Designing a nanobody against a GCN5 family acetyltransferase

The target is a GCN5 family acetyltransferase from Cyanophyceae, possibly a single domain of the full protein.

Target sequence: MQLRQANIDDIDFILSQERRDEYATFITLWSRDEHNKNITNPDKRYFIIENESGQPSGYVILSGLQSLNRSIELTRIVVTKPGSGYGKRVLPILIKMIFDEYKAHRLWLDVFEHNQRARYVYQTCGFKEEGVLREAVKQGDNYSSLVIMSILESEYYTANT

Starting nanobody (VHH): QVQLQESGGGLVQAGGSLRLSCAASGSAFPLYALGWYRQAPGKEREFVAAINPGGNTRYADSVKGRFTISRDNAKNTVYLQMNSLKPEDTAVYYCAVYLQGPLLDVYWGQGTQVTVSS

Predicted complex (target, then binder):
């Protein structure tokens, strides 16, 4: 399994994954034009997840590549087969690339407070919970809190030296 | 850990109707995106229907116009009303919770059998 940088020819694959009926109710659907804009945006980076046979198996979006604080956000990971364990396998590869190749100081994400399984998965990958955005997202008639999680450069290299 | 318990499966004649129910544990139910999947013998599990916290719905093309997903947040329950059933709808039906974040994941119930005889 590996990550390759996406190009404009990958947009059809990305759109096909986002427009799957099971995702359409809770992924923010970007138009083709919005994806074309974002994939050429120097602050964003798109990757295709490839399996051992080189077949597309998902995609990743990073944001904050131009941050003067060297702070990169993991914005989205979508896998072709959810619940397959593919997402857990891609995270270490992505983290290594972000620190070793992109020279990040901080890699961060947000995750719903009630999503205890994802919080556990991120913790096993070295993310630490650093705070809660209280009731930051409206979901129907209710509000959800977001947990902010991050890995610092020093933590990554201490764990891998 | 969310506990999901499906009910309402059974044997039904072609053209008939069934209503599946899935009770979920916990006070976070109103925040969940919920769905139904099915798996026929020898086939992969496939998407049937989904409903988000705001009540927006999606359906697989094979069930559009015949199936309706709904939710009752007061009862912590998601429903699948299945009308105009066909033999090809025969499967184990699974309730699902979508776990949102940068990584999207799915947590499954135990399943309930639906058998449609011709």
């Amino acid at each position: 399994m590996q990550l390759r940088q996406a190009n404009i020819d990958d947009i059809d694959f990305i759109l096909s994954q986002e427009r799957r009926d099971e995702y359409a109710t809770f992924i923010t659907l970007w138009s083709r034009d919005e994806h074309n804009k974002n994939i050429t945006n120097p602050d964003k980076r798109y990757f295709i997840i490839e399996n051992e046979s080189g077949q597309p198996s998902g995609y990743v979006i990073l944001s904050g590549l131009q941050s003067l604080n060297r702070s990169i956000e993991l914005t989205r990971i979508v896998v072709t087969k959810p619940g397959s364990g593919y997402g857990k396998r891609v995270l270490p590869i992505l983290i290594k690339m972000i620190f070793d190749e992109y020279k990040a100081h901080r890699l961060w994400l947000d995750v719903f407070e009630h999503n205890q399984r994802a919080r556990y998965v991120y913790q096993t990958c070295g993310f630490k919970e650093e705070g809660v955005l209280r009731e930051a997202v409206k979901q129907g008639d209710n509000y959800s809190s977001l947990v902010i999680m991050s890995i610092l450069e020093s933590e990554y290299y201490t764990a891998n030296t | 850990q969310v506990q999901l318990q499906e009910s309402g499966g059974g044997l039904v004649q072609a053209g008939g109707s069934l209503r599946l129910s899935c009770a979920a544990s916990g006070s976070a139910f109103p925040l969940y995106a919920l769905g139904w999947y099915r798996q026929a013998p020898g086939k992969e599990r496939e998407f049937v229907a989904a409903i988000n916290p705001g009540g927006n719905t999606r359906y697989a093309d094979s069930v559009k116009g015949r199936f309706t997903i709904s939710r009752d947040n007061a009862k912590n329950t998601v429903y699948l009303q299945m009308n105009s059933l066909k033999p090809e709808d025969t499967a184990v039906y699974y309730c699902a919770v979508y776990l949102q974040g940068p990584l999207l994941d799915v947590y499954w119930g135990q399943g309930t059998q639906v058998t449609v005889s011709s």

The site takes in the target's helix and loop at D21 to I27, a strand at L74 to I77 and V78, and residues around P82, H114, Y122 and N142. Numbering is sequential along each chain, with no antibody scheme applied. All structures and outcomes here come from computer prediction, not from laboratory measurement. Each variant edits the current lead, the best nanobody so far.

What does A28→M + P102→Y do, in CDR1 and CDR3? The starting design cannot be placed reliably on the target, so neither old residue has known contacts. The variant is expected to be a weaker binder and is dropped. Both side chains grow, but its placement is also uncertain, so no contact explains the loss.

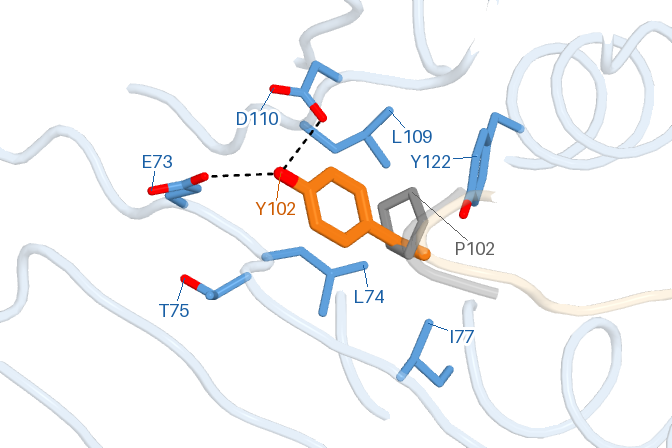
P102→Y is shown with the old side chain in gray, the new one in orange, and target residues including L74, I77, L109 and Y122 in blue. Throughout, dashed lines are the polar contacts of just the one model drawn; a bond that most other predictions lack is treated as absent in the text.

How does L104→P in CDR3 fare? The leucine's partners are likewise unknown. The result is a predicted loss, and the starting design stays. Proline restricts the backbone and removes its amide hydrogen, which may not suit this loop, though there is no dependable structure to check.

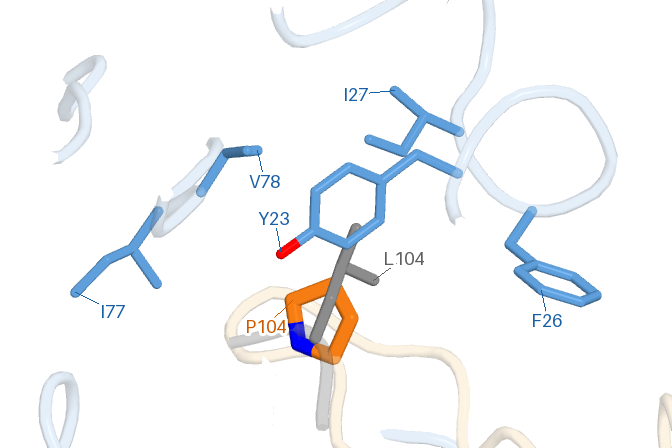
L104→P is shown with target residues Y23, F26, I27, I77 and V78.

What about L103→V, next door? This shortens a hydrophobic side chain whose contacts are undefined. Predicted binding is about the same, and the edit is not kept. The variant still has no clear position on the target, so the tie says little about what this residue needs.

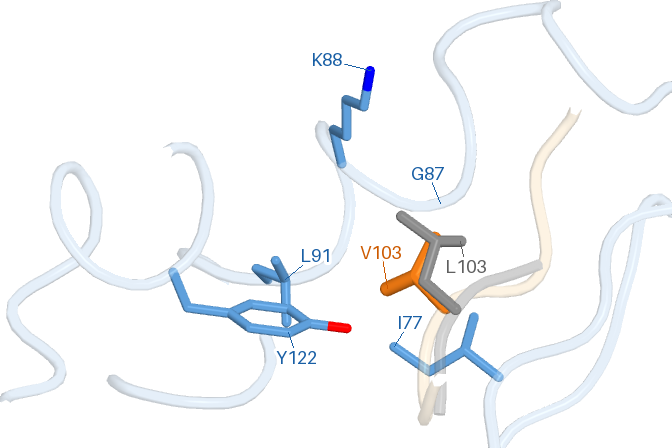
L103→V appears beside target residues I77, G87, K88, L91 and Y122.

What comes of A28→S + Y98→F? One edit adds a hydroxyl in CDR1 and the other removes one in CDR3, again at residues without known partners. This variant is expected to be a stronger binder, and it becomes the current lead.

The nanobody now has a well-defined placement, with F98 against the target's E22 and F26, and S28 just grazing the target's H114. Phenylalanine may fit there because it offers a ring with no hydroxyl to bury, but the edits arrive together and neither can take sole credit.

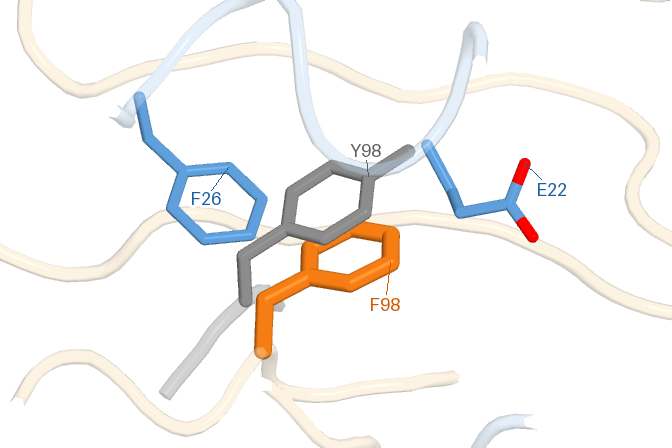
Y98→F is shown with target residues E22 and F26.

How does the current lead respond to N52→V + L103→P? N52, in CDR2, rests on the target's T25 and hydrogen-bonds to its backbone. L103 lies against the target's I77, G87 and Y122, and its backbone bonds to Y122. The pair brings a predicted loss and is discarded. The placement becomes uncertain, perhaps because valine cannot make asparagine's side-chain hydrogen bond, or because proline distorts CDR3.

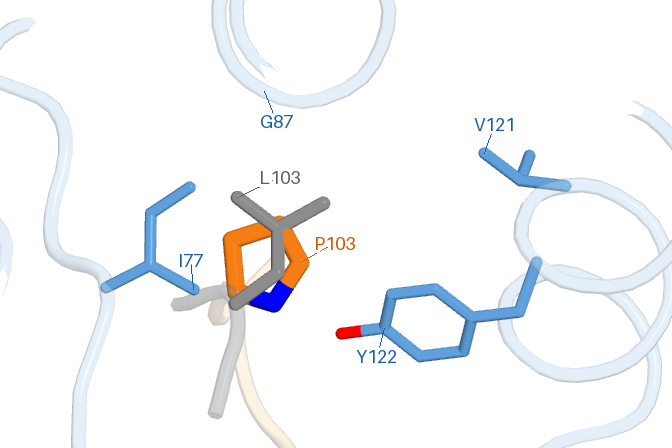
L103→P appears with target residues I77, G87, V121 and Y122.

What happens with L31→F + F98→Y? L31, in CDR1, touches the target's H114 and N142 and bonds to H114 through its own backbone, while F98 meets the target's E22 and F26. A weaker binder is expected, so neither edit stays. No reliable complex emerges. The loss fits the idea that a hydroxyl at position 98 is unwelcome, although the bulkier residue at 31 could also be responsible.

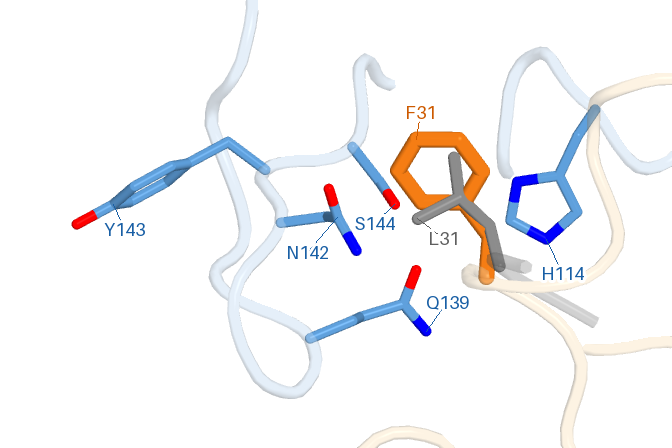
L31→F is shown with target residues including H114, Q139 and N142.

Where does Y32→N + P102→I take the design? Y32, in CDR1, leans on the target's H114. P102 sits among the target's L74, L109 and Y122 and shares a backbone-to-backbone hydrogen bond with I77. The outcome is a predicted loss, leaving the current lead in place. The new contacts are unresolved. Isoleucine is hydrophobic too, so proline's shape may be what is missed, but the effect of Y32→N cannot be separated out.

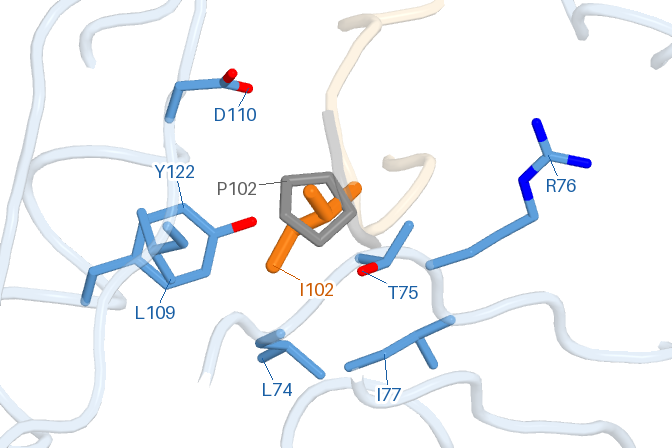
P102→I appears with target residues including L74, I77, L109 and Y122.

And R58→S + P102→F? R58, in CDR2, forms a salt bridge with the target's D21 and touches its A24 and T25, while P102 has the hydrophobic surroundings just described. This variant is expected to bind more weakly and is set aside. Its position on the target is unclear. Serine cannot replace the charge pair, and phenylalanine may be too large for proline's niche, so either edit could be costly.

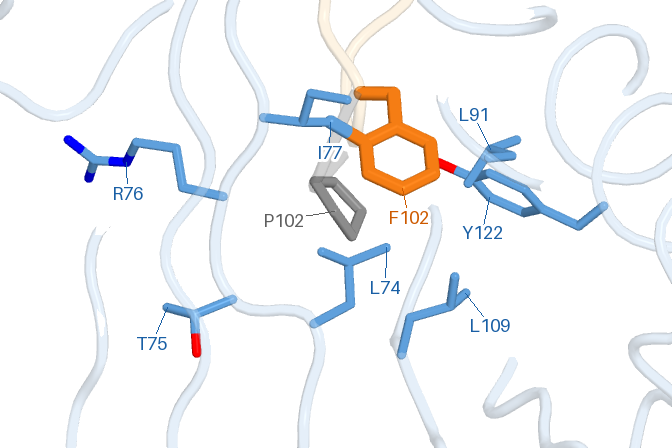
P102→F is shown with target residues including L74, I77, L91, L109 and Y122.

What is the effect of N56→D + D105→E? N56, in CDR2, only brushes the target's T25. D105, in CDR3, contacts the target's P82 and hydrogen-bonds to the backbone of its G83. Together these conservative edits give a predicted loss and are not kept. With no trustworthy placement, the cause is open: the longer glutamate may misalign the bond to G83, or the new charge at 56 may be unfavorable.

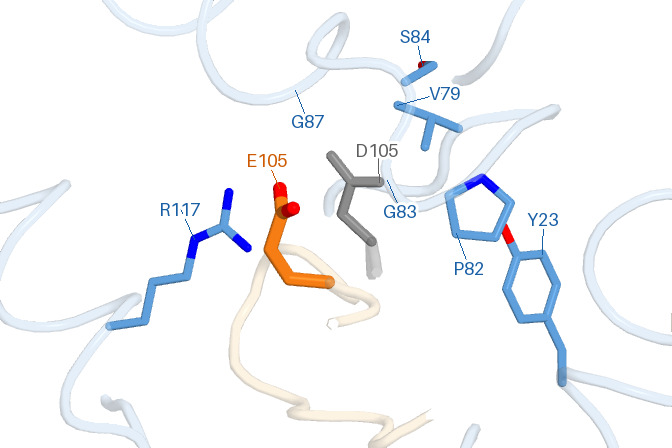
D105→E appears with target residues including Y23, P82, G83 and R117.

What does N52→E do on its own? The asparagine lies against the target's T25 and bonds to its backbone. The variant is expected to be a weaker binder, so N52 stays. The glutamate's contacts cannot be read with confidence. It is longer, charged and unable to donate a side-chain hydrogen bond, and since valine cannot donate one either, a small donor may be what this spot needs.

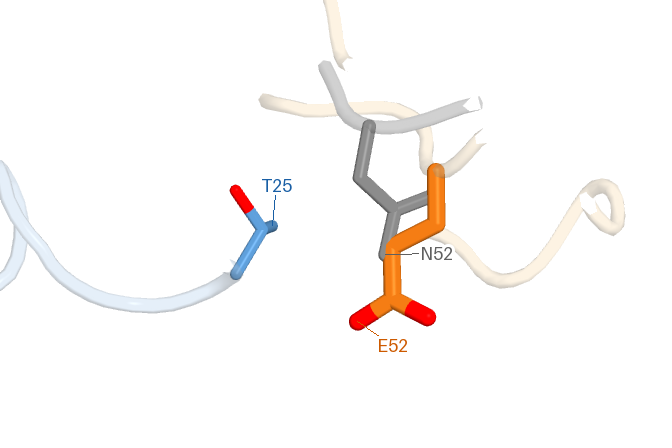
N52→E is shown with target residue T25.

How does L99→P turn out? This CDR3 leucine rests against R117 and A118 on a target helix. The predicted loss is large, and the edit is rejected. The nanobody no longer settles into a clear position. A plausible reason is that proline constrains the backbone near the start of CDR3, disturbing the contact residues that follow.

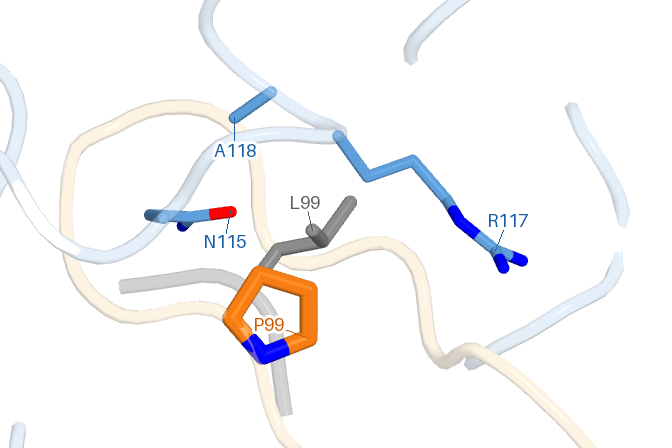
L99→P appears with target residues N115, R117 and A118.

What follows from F98→V + L104→D? F98 touches the target's E22 and F26. L104 nestles among the target's Y23, F26, I27 and V78, and its backbone bonds to Y23 and I77. A far weaker binder is expected, and the current lead stands. No dependable contacts can be assigned. Burying a charge in that hydrophobic cluster is probably expensive, and losing the ring at 98 may add to the cost.

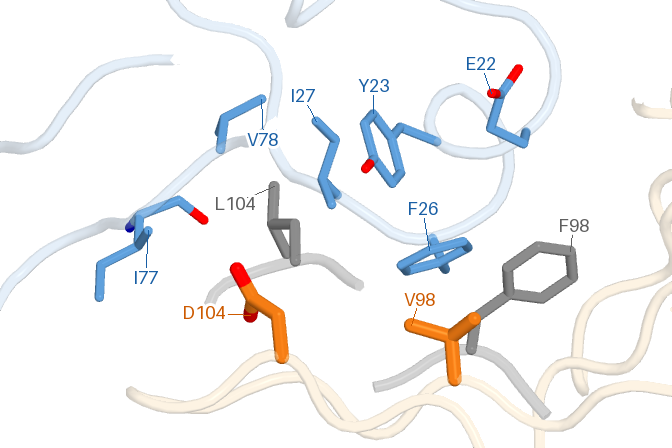
F98→V + L104→D is laid onto the earlier design's pose, with target residues E22, Y23, F26, I27, I77 and V78.

What about D105→T alone? The aspartate sits by the target's P82 and bonds to the backbone of its G83. This is a predicted loss, so D105 is retained. Where the threonine would sit is uncertain. Taken with the earlier glutamate variant, the result suggests that aspartate's particular reach and charge suit this loop of the target.

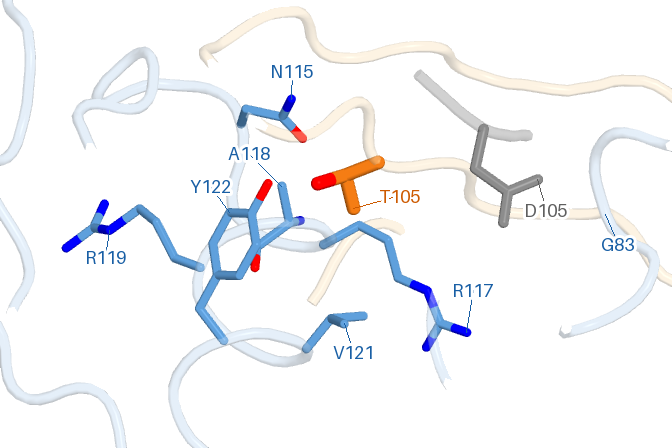
D105→T is laid onto the earlier design's pose, with target residues including G83, R117 and Y122.

How does V106→F + Y107→Q fare at the end of CDR3? V106 contacts the target's P82, and Y107 lies against its R117. The variant is expected to be a weaker binder and goes no further. It lacks a convincing placement. Phenylalanine might crowd P82, or glutamine might fail to replace the flat surface that tyrosine offers the arginine.

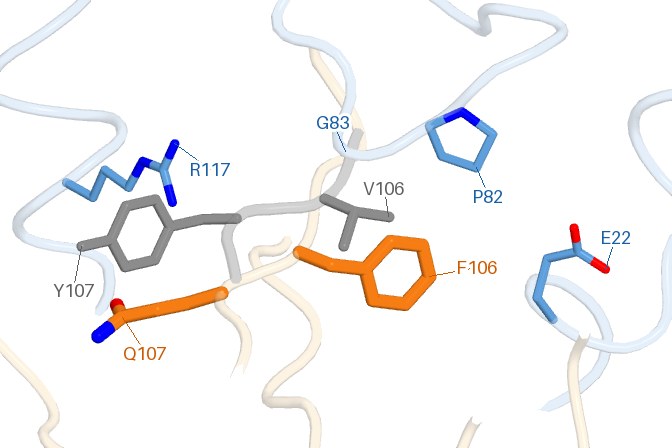
V106→F + Y107→Q appears with target residues E22, P82, G83 and R117.

What does L104→I do, moving only a branch of the side chain? The leucine touches the target's Y23, F26, I27 and V78, with backbone bonds to Y23 and I77. The edit yields a predicted gain and joins the current lead.

I104 keeps all four packing partners and the backbone bond to the target's I77, and now presses against I77 as well. Its bond to Y23 disappears, as does one from the backbone of the nanobody's Q100 to the target's N115. Isoleucine's shape, or its preference for an extended backbone beside a strand, may outweigh those losses.

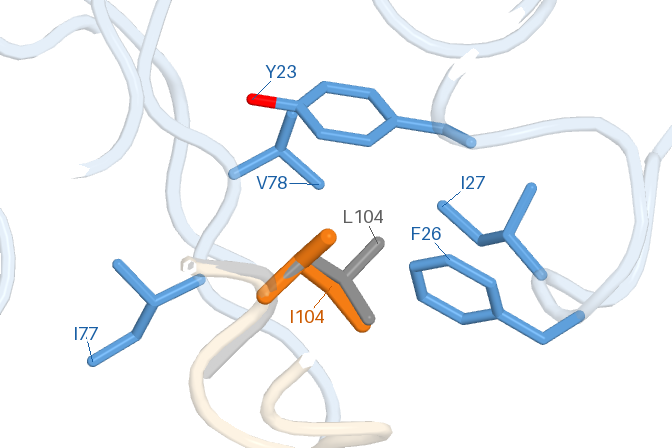
L104→I is shown with target residues Y23, F26, I27, I77 and V78.

What comes of Y32→S + Y59→P? Y32 rests on the target's H114, while Y59, in CDR2, makes only glancing contact with its D21. A stronger binder is expected, and both edits are carried forward.

S32 hardly reaches H114, and P59 has no consistent partner. Elsewhere, the nanobody's S28 and W108 gain hydrogen bonds to the target's backbone at H114 and G83, respectively, while R58 loses its packing against the target's T25 and I104 against its I77. The benefit may therefore be indirect, with the interface resettling once two bulky rings are gone. Which edit matters is unknown.

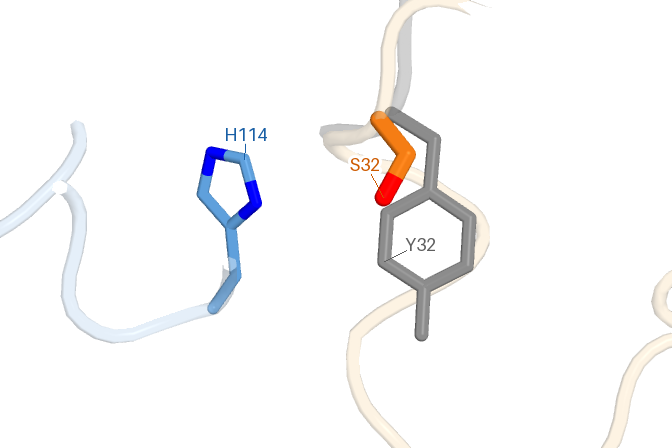
Y32→S appears with target residue H114.

And S28→G + A33→S, both in CDR1? S28 touches the target's H114 and bonds to its backbone, and A33 meets the target's F26. Predicted binding is essentially unchanged, so the current lead is kept. G28 loses the bond and only skims H114, while S33 still contacts F26. The bond from S28 seems to be worth little, unless the second edit compensates.

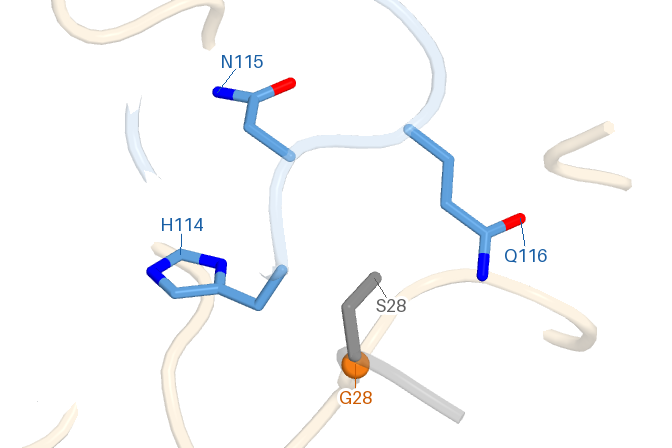
S28→G is shown with target residues H114, N115 and Q116.

What happens with L99→D? The leucine lies against the target's R117 and A118. The predicted gain is large, and the variant becomes the current lead.

D99 forms a salt bridge with the target's R117 and a hydrogen bond with its N115. The nanobody's P53 and L103 also pick up contacts with the target's Q139 and K88, respectively, while hydrogen bonds from G101 to the target's Y122 and from W108 to its G83 are lost. Aspartate probably complements a polar, positively charged patch that leucine can only lean on. The earlier loss with proline thus more likely reflects backbone restriction than a need for leucine.

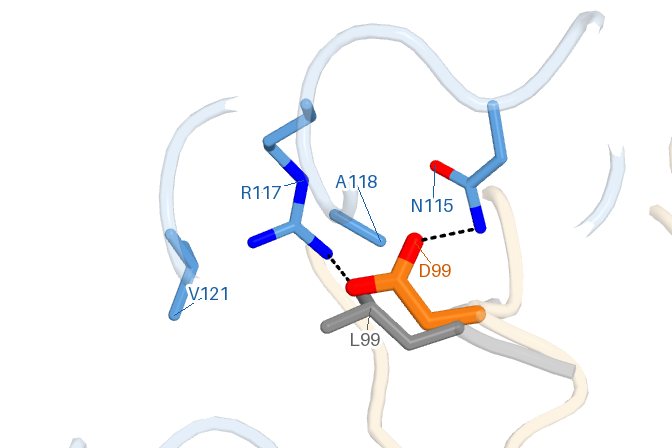
L99→D appears with target residues N115, R117, A118 and V121.

The best design overall carries A28→S + Y32→S + Y59→P + Y98→F + L99→D + L104→I. It is expected to be a far stronger binder than the start, and its interface is predicted with confidence.

Final sequence: QVQLQESGGGLVQAGGSLRLSCAASGSSFPLSALGWYRQAPGKEREFVAAINPGGNTRPADSVKGRFTISRDNAKNTVYLQMNSLKPEDTAVYYCAVFDQGPLIDVYWGQGTQVTVSS

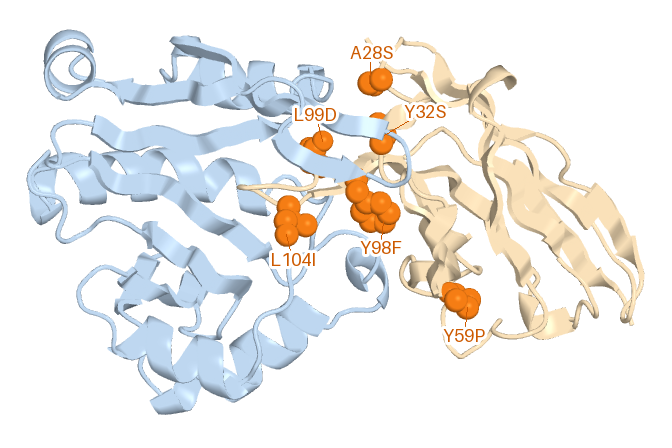
The whole final complex is shown with the target in pale blue, the nanobody in pale orange and the side chains that differ from the start as orange spheres.

What, then, does this target want from a binder? The predictions favor an interface carried mainly by CDR3. Its P102, L103 and I104 cover hydrophobic target residues including F26, L74, V78 and Y122, and the backbones of P102 and I104 bond to the target's strand at I77. Single edits give the clearest support to isoleucine at 104 and to aspartate at 99, facing the target's N115 and R117. Phenylalanine at 98, beside the target's F26, also appears favored, though only paired edits test it.

Around that core, the predictions favor keeping short polar side chains that reach the target's backbone, N52 at T25 and D105 at G83. On less direct evidence, they also favor a positive R58 opposite the target's D21, L31 beside its H114, a compact V106 by its P82 and an aromatic Y107 along its R117. The changes to avoid are those seen in variants with predicted losses: new prolines at 99, 103 or 104, larger residues at 102, a charge at 104, and side chains that alter the reach or hydrogen bonding of positions 52 and 105.